# Antibody Fv variants against ribosomal protein bS16

Target, bacterial small ribosomal subunit protein bS16: MTVIRLTRMGRNKKPFYRIVVTDSRKRRDSGWIESIGYFNPVVEPKVLKIDEERYNYWLSVGAKPSEKVKKLASK

Starting antibody Fv: VH: EVQLVQSGAEVKKPGSSVKVSCKASGYTLTGYRIHWVRQAPGQSLEWIGYIFPRAGFKDYNQKFKNRATLTVDNPTNTAYMELSSLRSEDTAFYYCVNQGGEFYYWGQGTLVTVSS VL: DIQLTQSPSTLSASVGDRVTITCRASESNILGIFLDVTWFQQKPGKAPKLLMYATDNLASGVPSRFSGSGSGTEFTLTISSLQPDDFATYYCQQEFFQKWSFGQGTKVEVK

Computed backbone of the complex, before any changes:
Amino acid sequence: MTVIRLTRMGRNKKPFYRIVVTDSRKRRDSGWIESIGYFNPVVEPKVLKIDEERYNYWLSVGAKPSEKVKKLASK
Amino acid sequence: EVQLVQSGAEVKKPGSSVKVSCKASGYTLTGYRIHWVRQAPGQSLEWIGYIFPRAGFKDYNQKFKNRATLTVDNPTNTAYMELSSLRSEDTAFYYCVNQGGEFYYWGQGTLVTVSS
Amino acid sequence: DIQLTQSPSTLSASVGDRVTITCRASESNILGIFLDVTWFQQKPGKAPKLLMYATDNLASGVPSRFSGSGSGTEFTLTISSLQPDDFATYYCQQEFFQKWSFGQGTKVEVK
Repeated sequence: MTVIRLTRMGRNKKPFYRIVVTDSRKRRDSGWIESIGYFNPVVEPKVLKIDEERYNYWLSVGAKPSEKVKKLASK
Repeated sequence: EVQLVQSGAEVKKPGSSVKVSCKASGYTLTGYRIHWVRQAPGQSLEWIGYIFPRAGFKDYNQKFKNRATLTVDNPTNTAYMELSSLRSEDTAFYYCVNQGGEFYYWGQGTLVTVSS
Repeated sequence: DIQLTQSPSTLSASVGDRVTITCRASESNILGIFLDVTWFQQKPGKAPKLLMYATDNLASGVPSRFSGSGSGTEFTLTISSLQPDDFATYYCQQEFFQKWSFGQGTKVEVK
């Protein structure tokens, strides 16, 4: 099953994220089909960048976004 | 098993075009992105662009945007990179790279020599 | 567009040495986004080979003497004890919205 989810970048207290398309059975740090966005919640204003064309493509072929990704993408 | 096999070396004159092929065996190209990278002899790697066959998405390094064309022929499981208006500085090894998940599969490289 | 600069360009070393290669990204200020880097090893006449991915994960079959680290815009590849098989050129690479860029390479050669 293909999912669209956040994967954590960095190792310490700074939660920076990629928005990735991946298989739901893969560990979030083991790899992905592609990275389609970035989210940095620790800066003001918060940084969100999504490749909307690619996001819409993956939705059209049945990928399931996480609830967090859905919320981010609806802005 | 999984292999990318590229076409043979080519010698070209300035102003002409070259079309390098990259045939996959052991899997089908359509599920993953195919990147093209070149390397002039003794120089660094330089990204040309990518194609995502499943959706037909493409993008190019600005340097090559007006001269490079990436295509895939699904029936033959073969990707192509065409570079037009060749100049001597286009002399390089050209690689196809299929990236899927956490893997990078590189073709063996194709030397294109541009000389008068 | 993100440019990667490696240092040093050339490094002379002996078997057993600890080797550190640095990769620095030009656009740390892309709105506070962390970058990941991929490391490739290339020997003369061969295509590059995947060495490390996602900054600090070893690729399959890569010896544990290789390690990666870094965050923000600065990344390192370390070889804890250089072996004869490690004399090669090393490239860092990054991907931002499917666009790639490479460092200029670091050649590790026999002292």

The site centres on the target's Ile33–Asn40 stretch. Light-chain CDR-L3 lies along it, CDR-L1 reaches target Met9, Phe16 and Arg18, and heavy-chain CDR-H2 covers a target helix bearing Arg54, Tyr57 and Trp58.

All structures and binding effects here are computed predictions, not measurements. Numbering is sequential along each chain. Each candidate is built on, and compared with, the best design so far, the incumbent.

## Heavy-chain Gly31Tyr

Gly31, in CDR-H1, has no steady target contact. The predicted verdict on tyrosine is stabilizing for binding, and this candidate becomes the incumbent. Tyr31 hydrogen-bonds to target Asp23 and packs against Ile33, probably helping by reaching surface that glycine cannot.

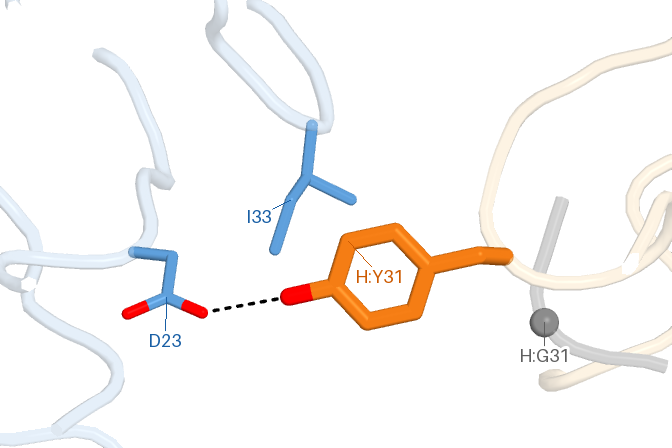
Heavy-chain Gly31Tyr beside target Asp23 and Ile33, with the old residue gray, the new one orange and the target's residues blue. Each close-up shows one of several predicted models, with close polar atoms joined by dashes; the description keeps to bonds found in a majority of the models.

## Heavy-chain Phe52Leu; light-chain Leu31Phe, Gln98Asn

Heavy-chain Phe52 rests on target Trp58. Light-chain Leu31 grazes target Val47, and Gln98 hydrogen-bonds to the target's Ser35 backbone. Together the changes increase predicted affinity, and all are kept.

Leu52 moves onto target Ile33 and Glu34, while Phe31 only brushes Lys49. Asn98 keeps the backbone bond and adds one to target Glu34. The shorter amide may fit this strand better, though its share is not isolated.

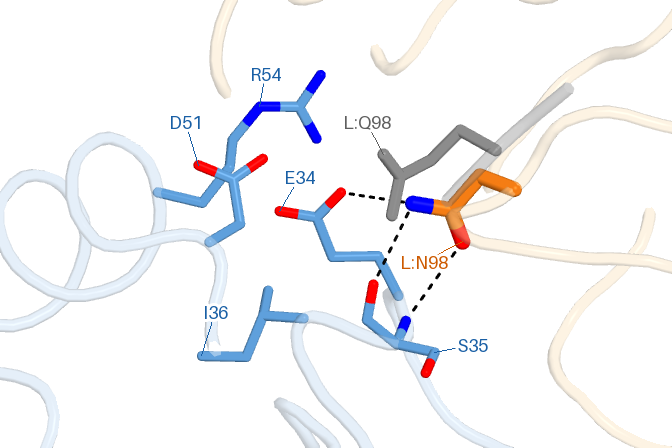
Light-chain Gln98Asn with target Glu34 and Ser35.

## Heavy-chain Tyr31Asp, Phe57Lys; light-chain Asp36Glu

Heavy-chain Tyr31 touches target Asp23 and Lys26, and Phe57 lies against Glu34, Arg54 and Tyr57. Light-chain Asp36 contacts target Met9. Against the target, this candidate shows a predicted loss in affinity and is dropped.

Asp31 forms a salt bridge with target Lys26, and Glu36 stays on Met9. Lys57 puts positive charge beside target Arg54, a plausible cost, and heavy-chain Tyr50 loses its hydrogen bond to that arginine.

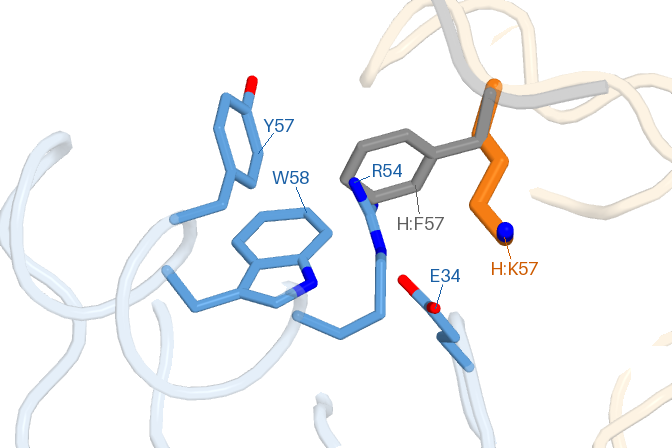
Heavy-chain Phe57Lys with target Glu34, Arg54 and Tyr57.

## Light-chain Asp36Glu

This change now comes alone, replacing the CDR-L1 aspartate against target Met9. Predicted binding is essentially unchanged, so the incumbent stays. The longer acid keeps Met9 and adds a hydrogen bond to the target's Gly10 backbone, to little effect. The previous loss therefore probably arose in the heavy chain.

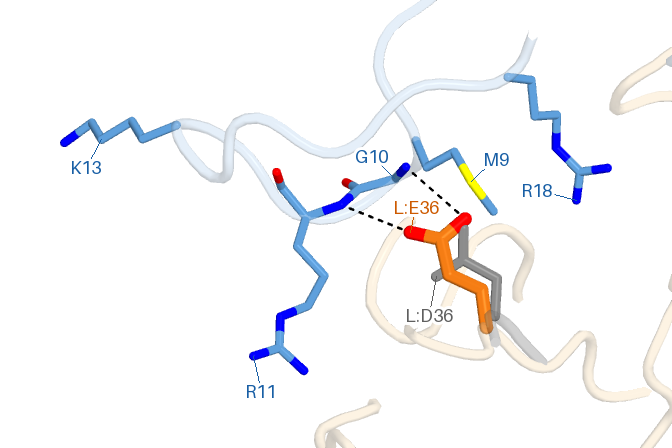
Light-chain Asp36Glu with target Met9, Gly10 and Arg18.

## Heavy-chain Arg33Gln, Arg54Ala, Phe57Tyr

Heavy-chain Arg33 bonds to the target's Ile33 backbone and touches Glu34. Heavy-chain Arg54 leans on target Ile33, and Phe57 spans Glu34 and the helix. The set is predicted to destabilize binding and is discarded.

Gln33 preserves the backbone bond, but Ala54 has no steady contact and Tyr57 retains only target Arg54. Thinner packing overall may be responsible.

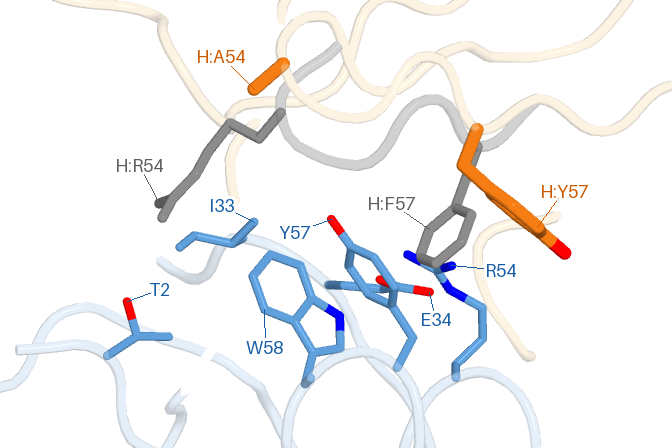
Heavy-chain Phe57Tyr and Arg54Ala with target Ile33, Glu34 and Arg54.

## Light-chain Phe34Thr

Phe34, in CDR-L1, sits against target Phe16 and Asn40. Threonine does not appreciably alter predicted affinity and is not adopted. It still reaches Phe16, suggesting that the ring is dispensable in this incumbent.

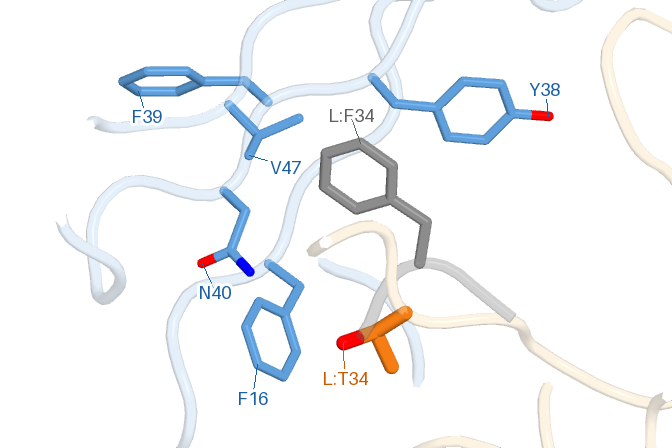
Light-chain Phe34Thr with target Phe16 and Asn40.

## Heavy-chain Phe57Met; light-chain Leu35Trp, Thr55Ser

Heavy-chain Phe57 touches target Glu34, Arg54 and Tyr57. Light-chain Leu35 grazes target Phe16, and Thr55 has no steady partner. The candidate shows a large loss in modelled affinity and is dropped.

Met57 keeps only target Arg54, Trp35 settles on Phe16, and Ser55 remains unengaged. Heavy-chain Tyr50 again loses its hydrogen bond, but the contacts do not explain so large a fall.

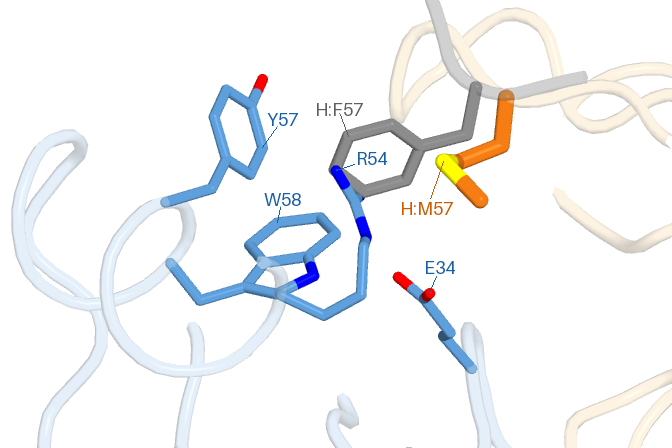
Heavy-chain Phe57Met with target Glu34, Arg54 and Tyr57.

## Heavy-chain Gly100Thr; light-chain Ile33Leu, Ala54His, Asn98Phe

Heavy-chain Gly100 shares a backbone hydrogen bond with target Trp32. Light-chain Ile33 has no steady contact, Ala54 skims target Gly10, and Asn98 bonds to target Glu34 and Ser35. Predicted binding decreases sharply, and the incumbent stands.

No reliable binding arrangement emerges, so new contacts cannot be read. Phenylalanine cannot make the side-chain hydrogen bonds of Asn98, which is one possible cause.

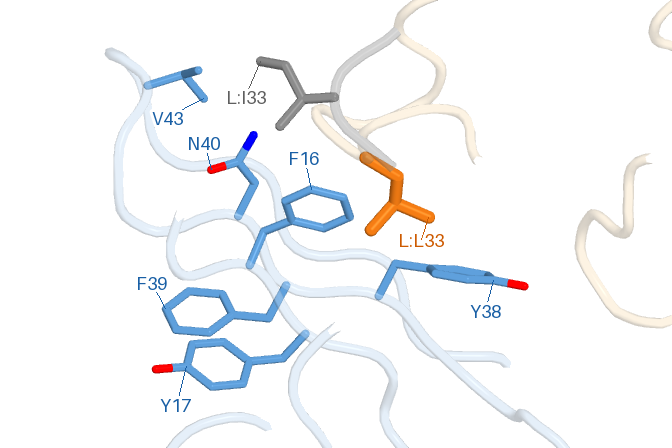
Light-chain Ile33Leu, laid onto the incumbent's pose, near target Phe16, Tyr38 and Asn40.

## Heavy-chain Tyr31Arg, Tyr50Asp, Phe57Leu; light-chain Ile33Tyr

Heavy-chain Tyr31 contacts target Asp23 and Lys26, Tyr50 bonds to target Arg54, and Phe57 covers the helix. Light-chain Ile33 lacks a steady partner. The predicted effect is destabilizing, and nothing is kept.

Arg31 pairs with target Asp23 but approaches the like-charged Arg25. Leu57 stays on the helix, while Asp50 and light-chain Tyr33 make no lasting contact. Repulsion and the lost Tyr50 bond may both contribute.

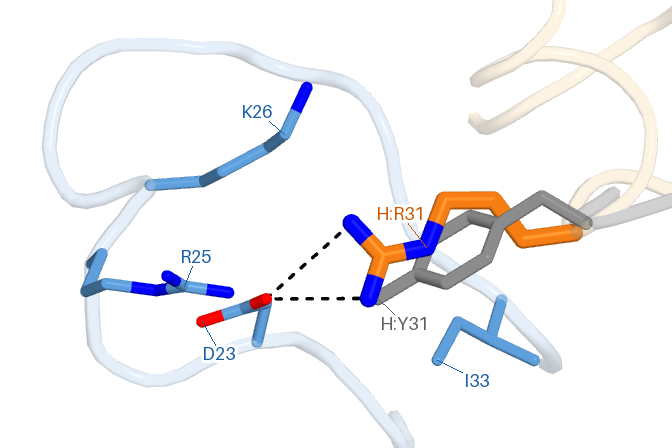
Heavy-chain Tyr31Arg with target Asp23, Arg25 and Lys26.

## Heavy-chain Phe57Tyr, Glu102Tyr; light-chain Asp36Glu, Phe96Trp

Heavy-chain Phe57 lies on the helix and Glu102 on target Trp32. Light-chain Asp36 touches target Met9, and Phe96 touches Tyr38. These changes raise predicted affinity, making this candidate the incumbent.

Tyr57 stays on target Arg54. Tyr102 keeps Trp32 and hydrogen-bonds to target Arg18, which also forms a salt bridge with Glu36. Trp96 extends to target Lys49. Since Glu36 alone was neutral, the gain probably needs the other changes, perhaps through broader aromatic packing or joint engagement of Arg18.

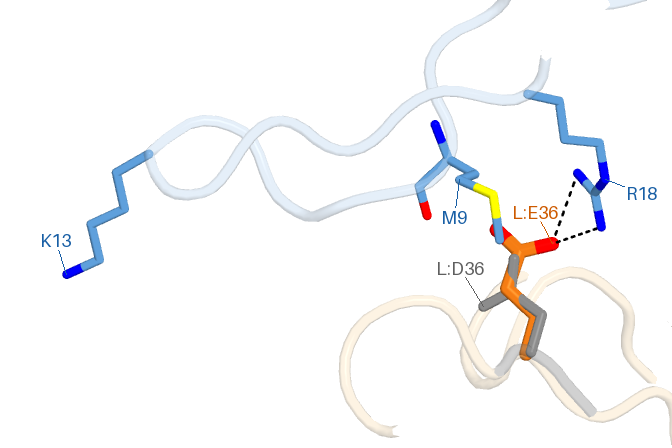
Light-chain Asp36Glu with target Met9 and Arg18.

## Heavy-chain Leu29Ser, Arg33Gln, Gly100Lys

Leu29 has no steady contact, Arg33 bonds to the target's Ile33 backbone, and Gly100 skims target Ser30–Trp32. Computed affinity hardly moves, so the incumbent remains. Each replacement behaves much like its predecessor, suggesting that the backbone bond needs no positive charge.

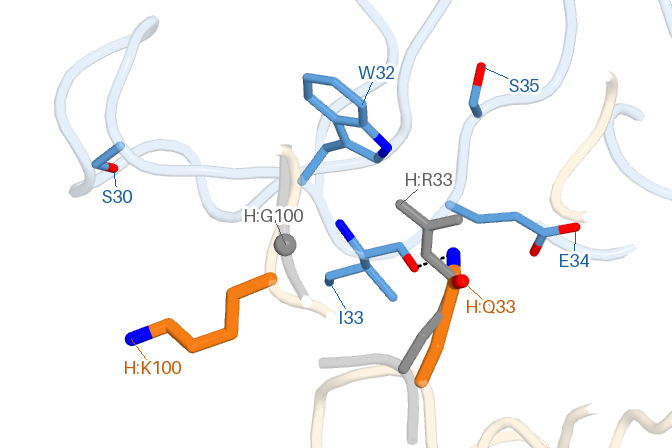
Heavy-chain Arg33Gln and Gly100Lys with target Ser30, Trp32 and Ile33.

## Heavy-chain Tyr57Arg, Gly101Asn; light-chain Phe34Leu

Heavy-chain Tyr57 rests on target Arg54, and Gly101 grazes Gly31 and Trp32. Light-chain Phe34 contacts target Phe16 and Asn40. Predicted binding falls steeply, and the candidate is dropped.

The pose shifts. Arg57 gains salt bridges to target Glu34 and Asp51 but sits near the positive Arg54. Asn101 bonds to the target's Arg28 backbone, while Leu34 loosens its contacts. The new bonds apparently cannot offset repulsion and displacement.

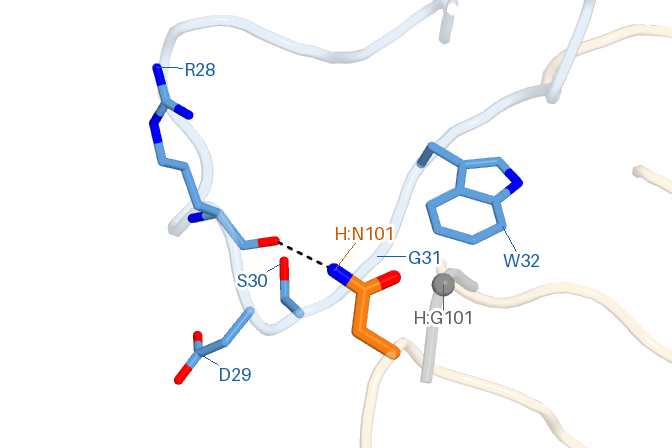
Heavy-chain Gly101Asn with target Arg28, Gly31 and Trp32.

## Heavy-chain Leu52Asn, Tyr57Arg; light-chain Phe97Ser

Heavy-chain Leu52 touches target Ile33, and Tyr57 touches Arg54. Light-chain Phe97 lies across target Ile36–Tyr38, Lys49 and Asp51, with a backbone bond to Tyr38. The predicted verdict is strongly destabilizing, and the incumbent holds.

Again the pose moves. Asn52 bonds to the target's Ile33 backbone, Arg57 meets both Glu34 and Arg54, and Ser97 loses all steady contact. Removing so broad an aromatic anchor is a likely contributor.

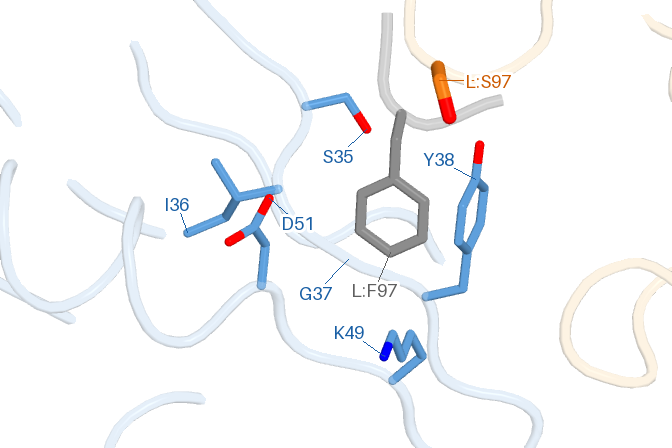
Light-chain Phe97Ser with target Ile36, Gly37, Tyr38, Lys49 and Asp51.

## Heavy-chain Ala55Gly; light-chain Glu95Tyr, Asn98Gly

Heavy-chain Ala55 meets target Tyr57. Light-chain Glu95 brushes target Ser35 and Tyr38, while Asn98 contacts Glu34 and bonds to the Ser35 backbone. The changes greatly decrease predicted affinity and are discarded.

Gly55 and Tyr95 make only glancing contact, and Gly98 none that lasts. Neighbouring Phe97 loses its backbone bond to target Tyr38, so CDR-L3 may be slipping from the strand.

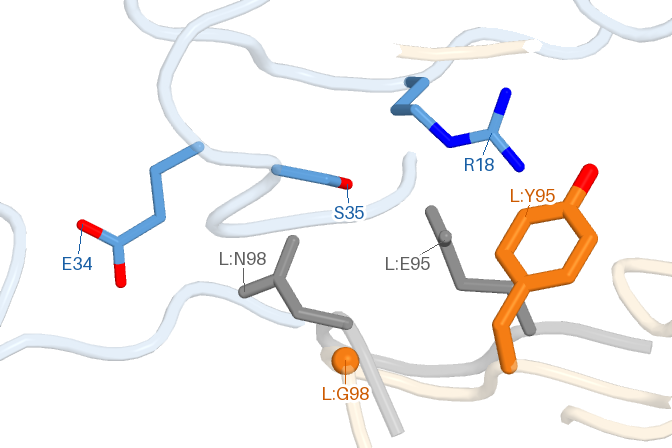
Light-chain Glu95Tyr and Asn98Gly with target Arg18, Glu34 and Ser35.

## Heavy-chain Tyr57Arg; light-chain Ile33Leu, Trp96Phe

Heavy-chain Tyr57 contacts target Arg54. Light-chain Ile33 grazes target Phe16, and Trp96 covers Tyr38 and Lys49. The candidate shows a predicted loss in affinity and is not kept.

Leu33 reaches target Tyr38, but Phe96 gives up Lys49 and Arg57 again faces a like charge. Either of the last two could account for the loss.

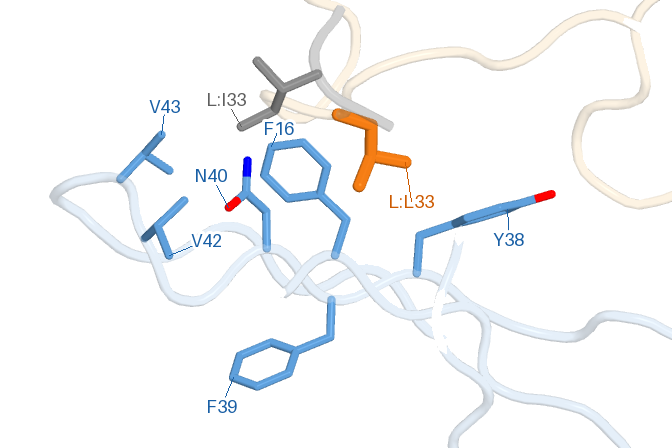
Light-chain Ile33Leu with target Phe16 and Tyr38.

## Heavy-chain Arg33Gln, Ala55Val; light-chain Gly32Val

Heavy-chain Arg33 bonds to the target's Ile33 backbone, and Ala55 touches target Tyr57. Light-chain Gly32 has no steady contact. Predicted binding increases, and this candidate takes over as incumbent.

Gln33 keeps the bond, Val32 remains unengaged, and Val55 reaches both target Tyr57 and Trp58. A larger hydrophobic group against these rings is a plausible, though unisolated, source of the gain.

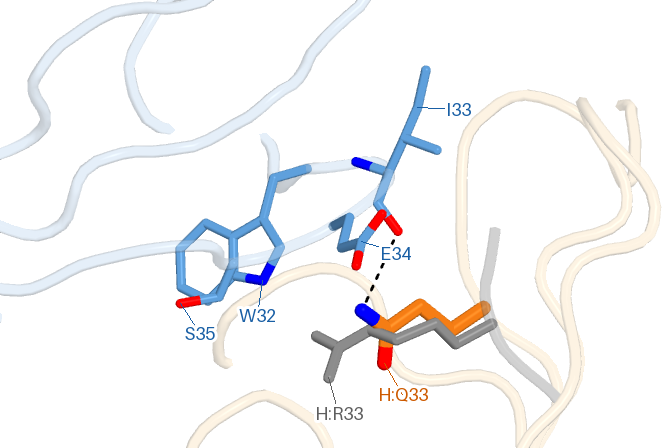
Heavy-chain Arg33Gln with target Ile33 and Glu34.

## Heavy-chain Arg54Ser

In this incumbent, heavy-chain Arg54 hydrogen-bonds to target Thr2, forms a salt bridge with Asp23 and leans on Ile33. Serine is predicted to be about neutral for binding and is not adopted. It merely brushes target Ile33 and Trp58, so the arginine's bonds seem to add little, perhaps because water competes for them.

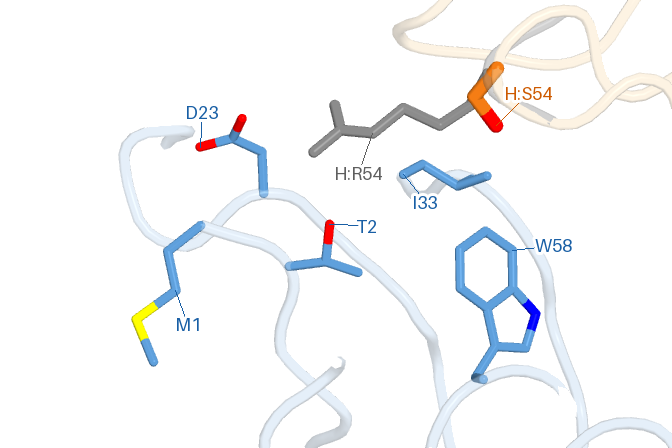
Heavy-chain Arg54Ser with target Thr2, Asp23 and Ile33.

## Heavy-chain Gly100Asp, Phe103Asp; light-chain Glu36Pro

Heavy-chain Gly100 skims target Ser30 and Gly31, and Phe103 has no steady contact. Light-chain Glu36 engages target Met9, the Gly10 backbone and Arg18. The changes lower predicted affinity, and the incumbent stays.

Asp100 forms a salt bridge with target Lys26, Asp103 finds no partner, and Pro36 keeps only Met9. Heavy-chain Tyr32 also leaves target Ser30 and Gly31. These losses probably outweigh the new bridge.

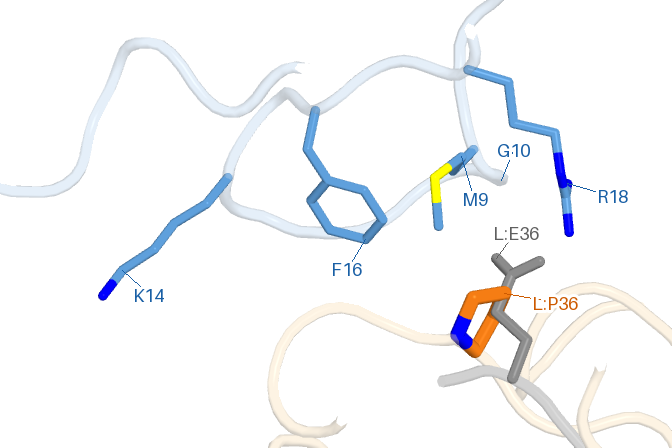
Light-chain Glu36Pro with target Met9, Gly10 and Arg18.

## The overall best design

The best design carries heavy-chain Gly31Tyr, Arg33Gln, Phe52Leu, Ala55Val, Phe57Tyr and Glu102Tyr, with light-chain Leu31Phe, Gly32Val, Asp36Glu, Phe96Trp and Gln98Asn. Its predicted binding is far better than the starting design's, and its interface is modelled with confidence.

Final sequence: VH: EVQLVQSGAEVKKPGSSVKVSCKASGYTLTYYQIHWVRQAPGQSLEWIGYILPRVGYKDYNQKFKNRATLTVDNPTNTAYMELSSLRSEDTAFYYCVNQGGYFYYWGQGTLVTVSS VL: DIQLTQSPSTLSASVGDRVTITCRASESNIFVIFLEVTWFQQKPGKAPKLLMYATDNLASGVPSRFSGSGSGTEFTLTISSLQPDDFATYYCQQEWFNKWSFGQGTKVEVK

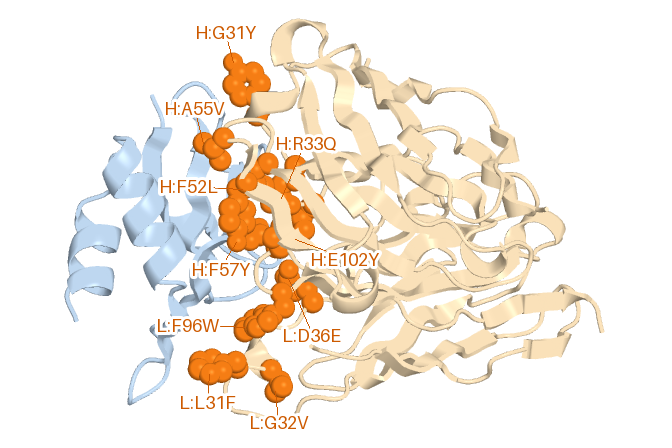
The whole final complex, with the target pale blue, the binder pale orange and side chains that differ from the start as orange spheres.

## What bS16 wants from a binder

The predictions favor a close fit to the target's Ile33–Tyr38 stretch. That means aromatics at light-chain 96 and 97, a small amide at light-chain 98, and a hydrogen-bond donor at heavy-chain 33, where glutamine suffices.

Around this core, they favor tyrosine at heavy-chain 31 near target Asp23, the only gain traced to a single change. The best design also places valine at heavy-chain 55 against target Tyr57 and Trp58, an uncharged aromatic at heavy-chain 57 against target Arg54, tyrosine at heavy-chain 102, and an acid at light-chain 36 near target Arg18. Light-chain 34 tolerates threonine and heavy-chain 54 tolerates serine in the designs tested.

The predictions disfavor positive charge at heavy-chain 57, shrinking light-chain Phe97 and removing the amide at light-chain 98, although each was tried only alongside other changes. An extra salt bridge is not enough by itself, as several candidates gain one and still lose predicted affinity.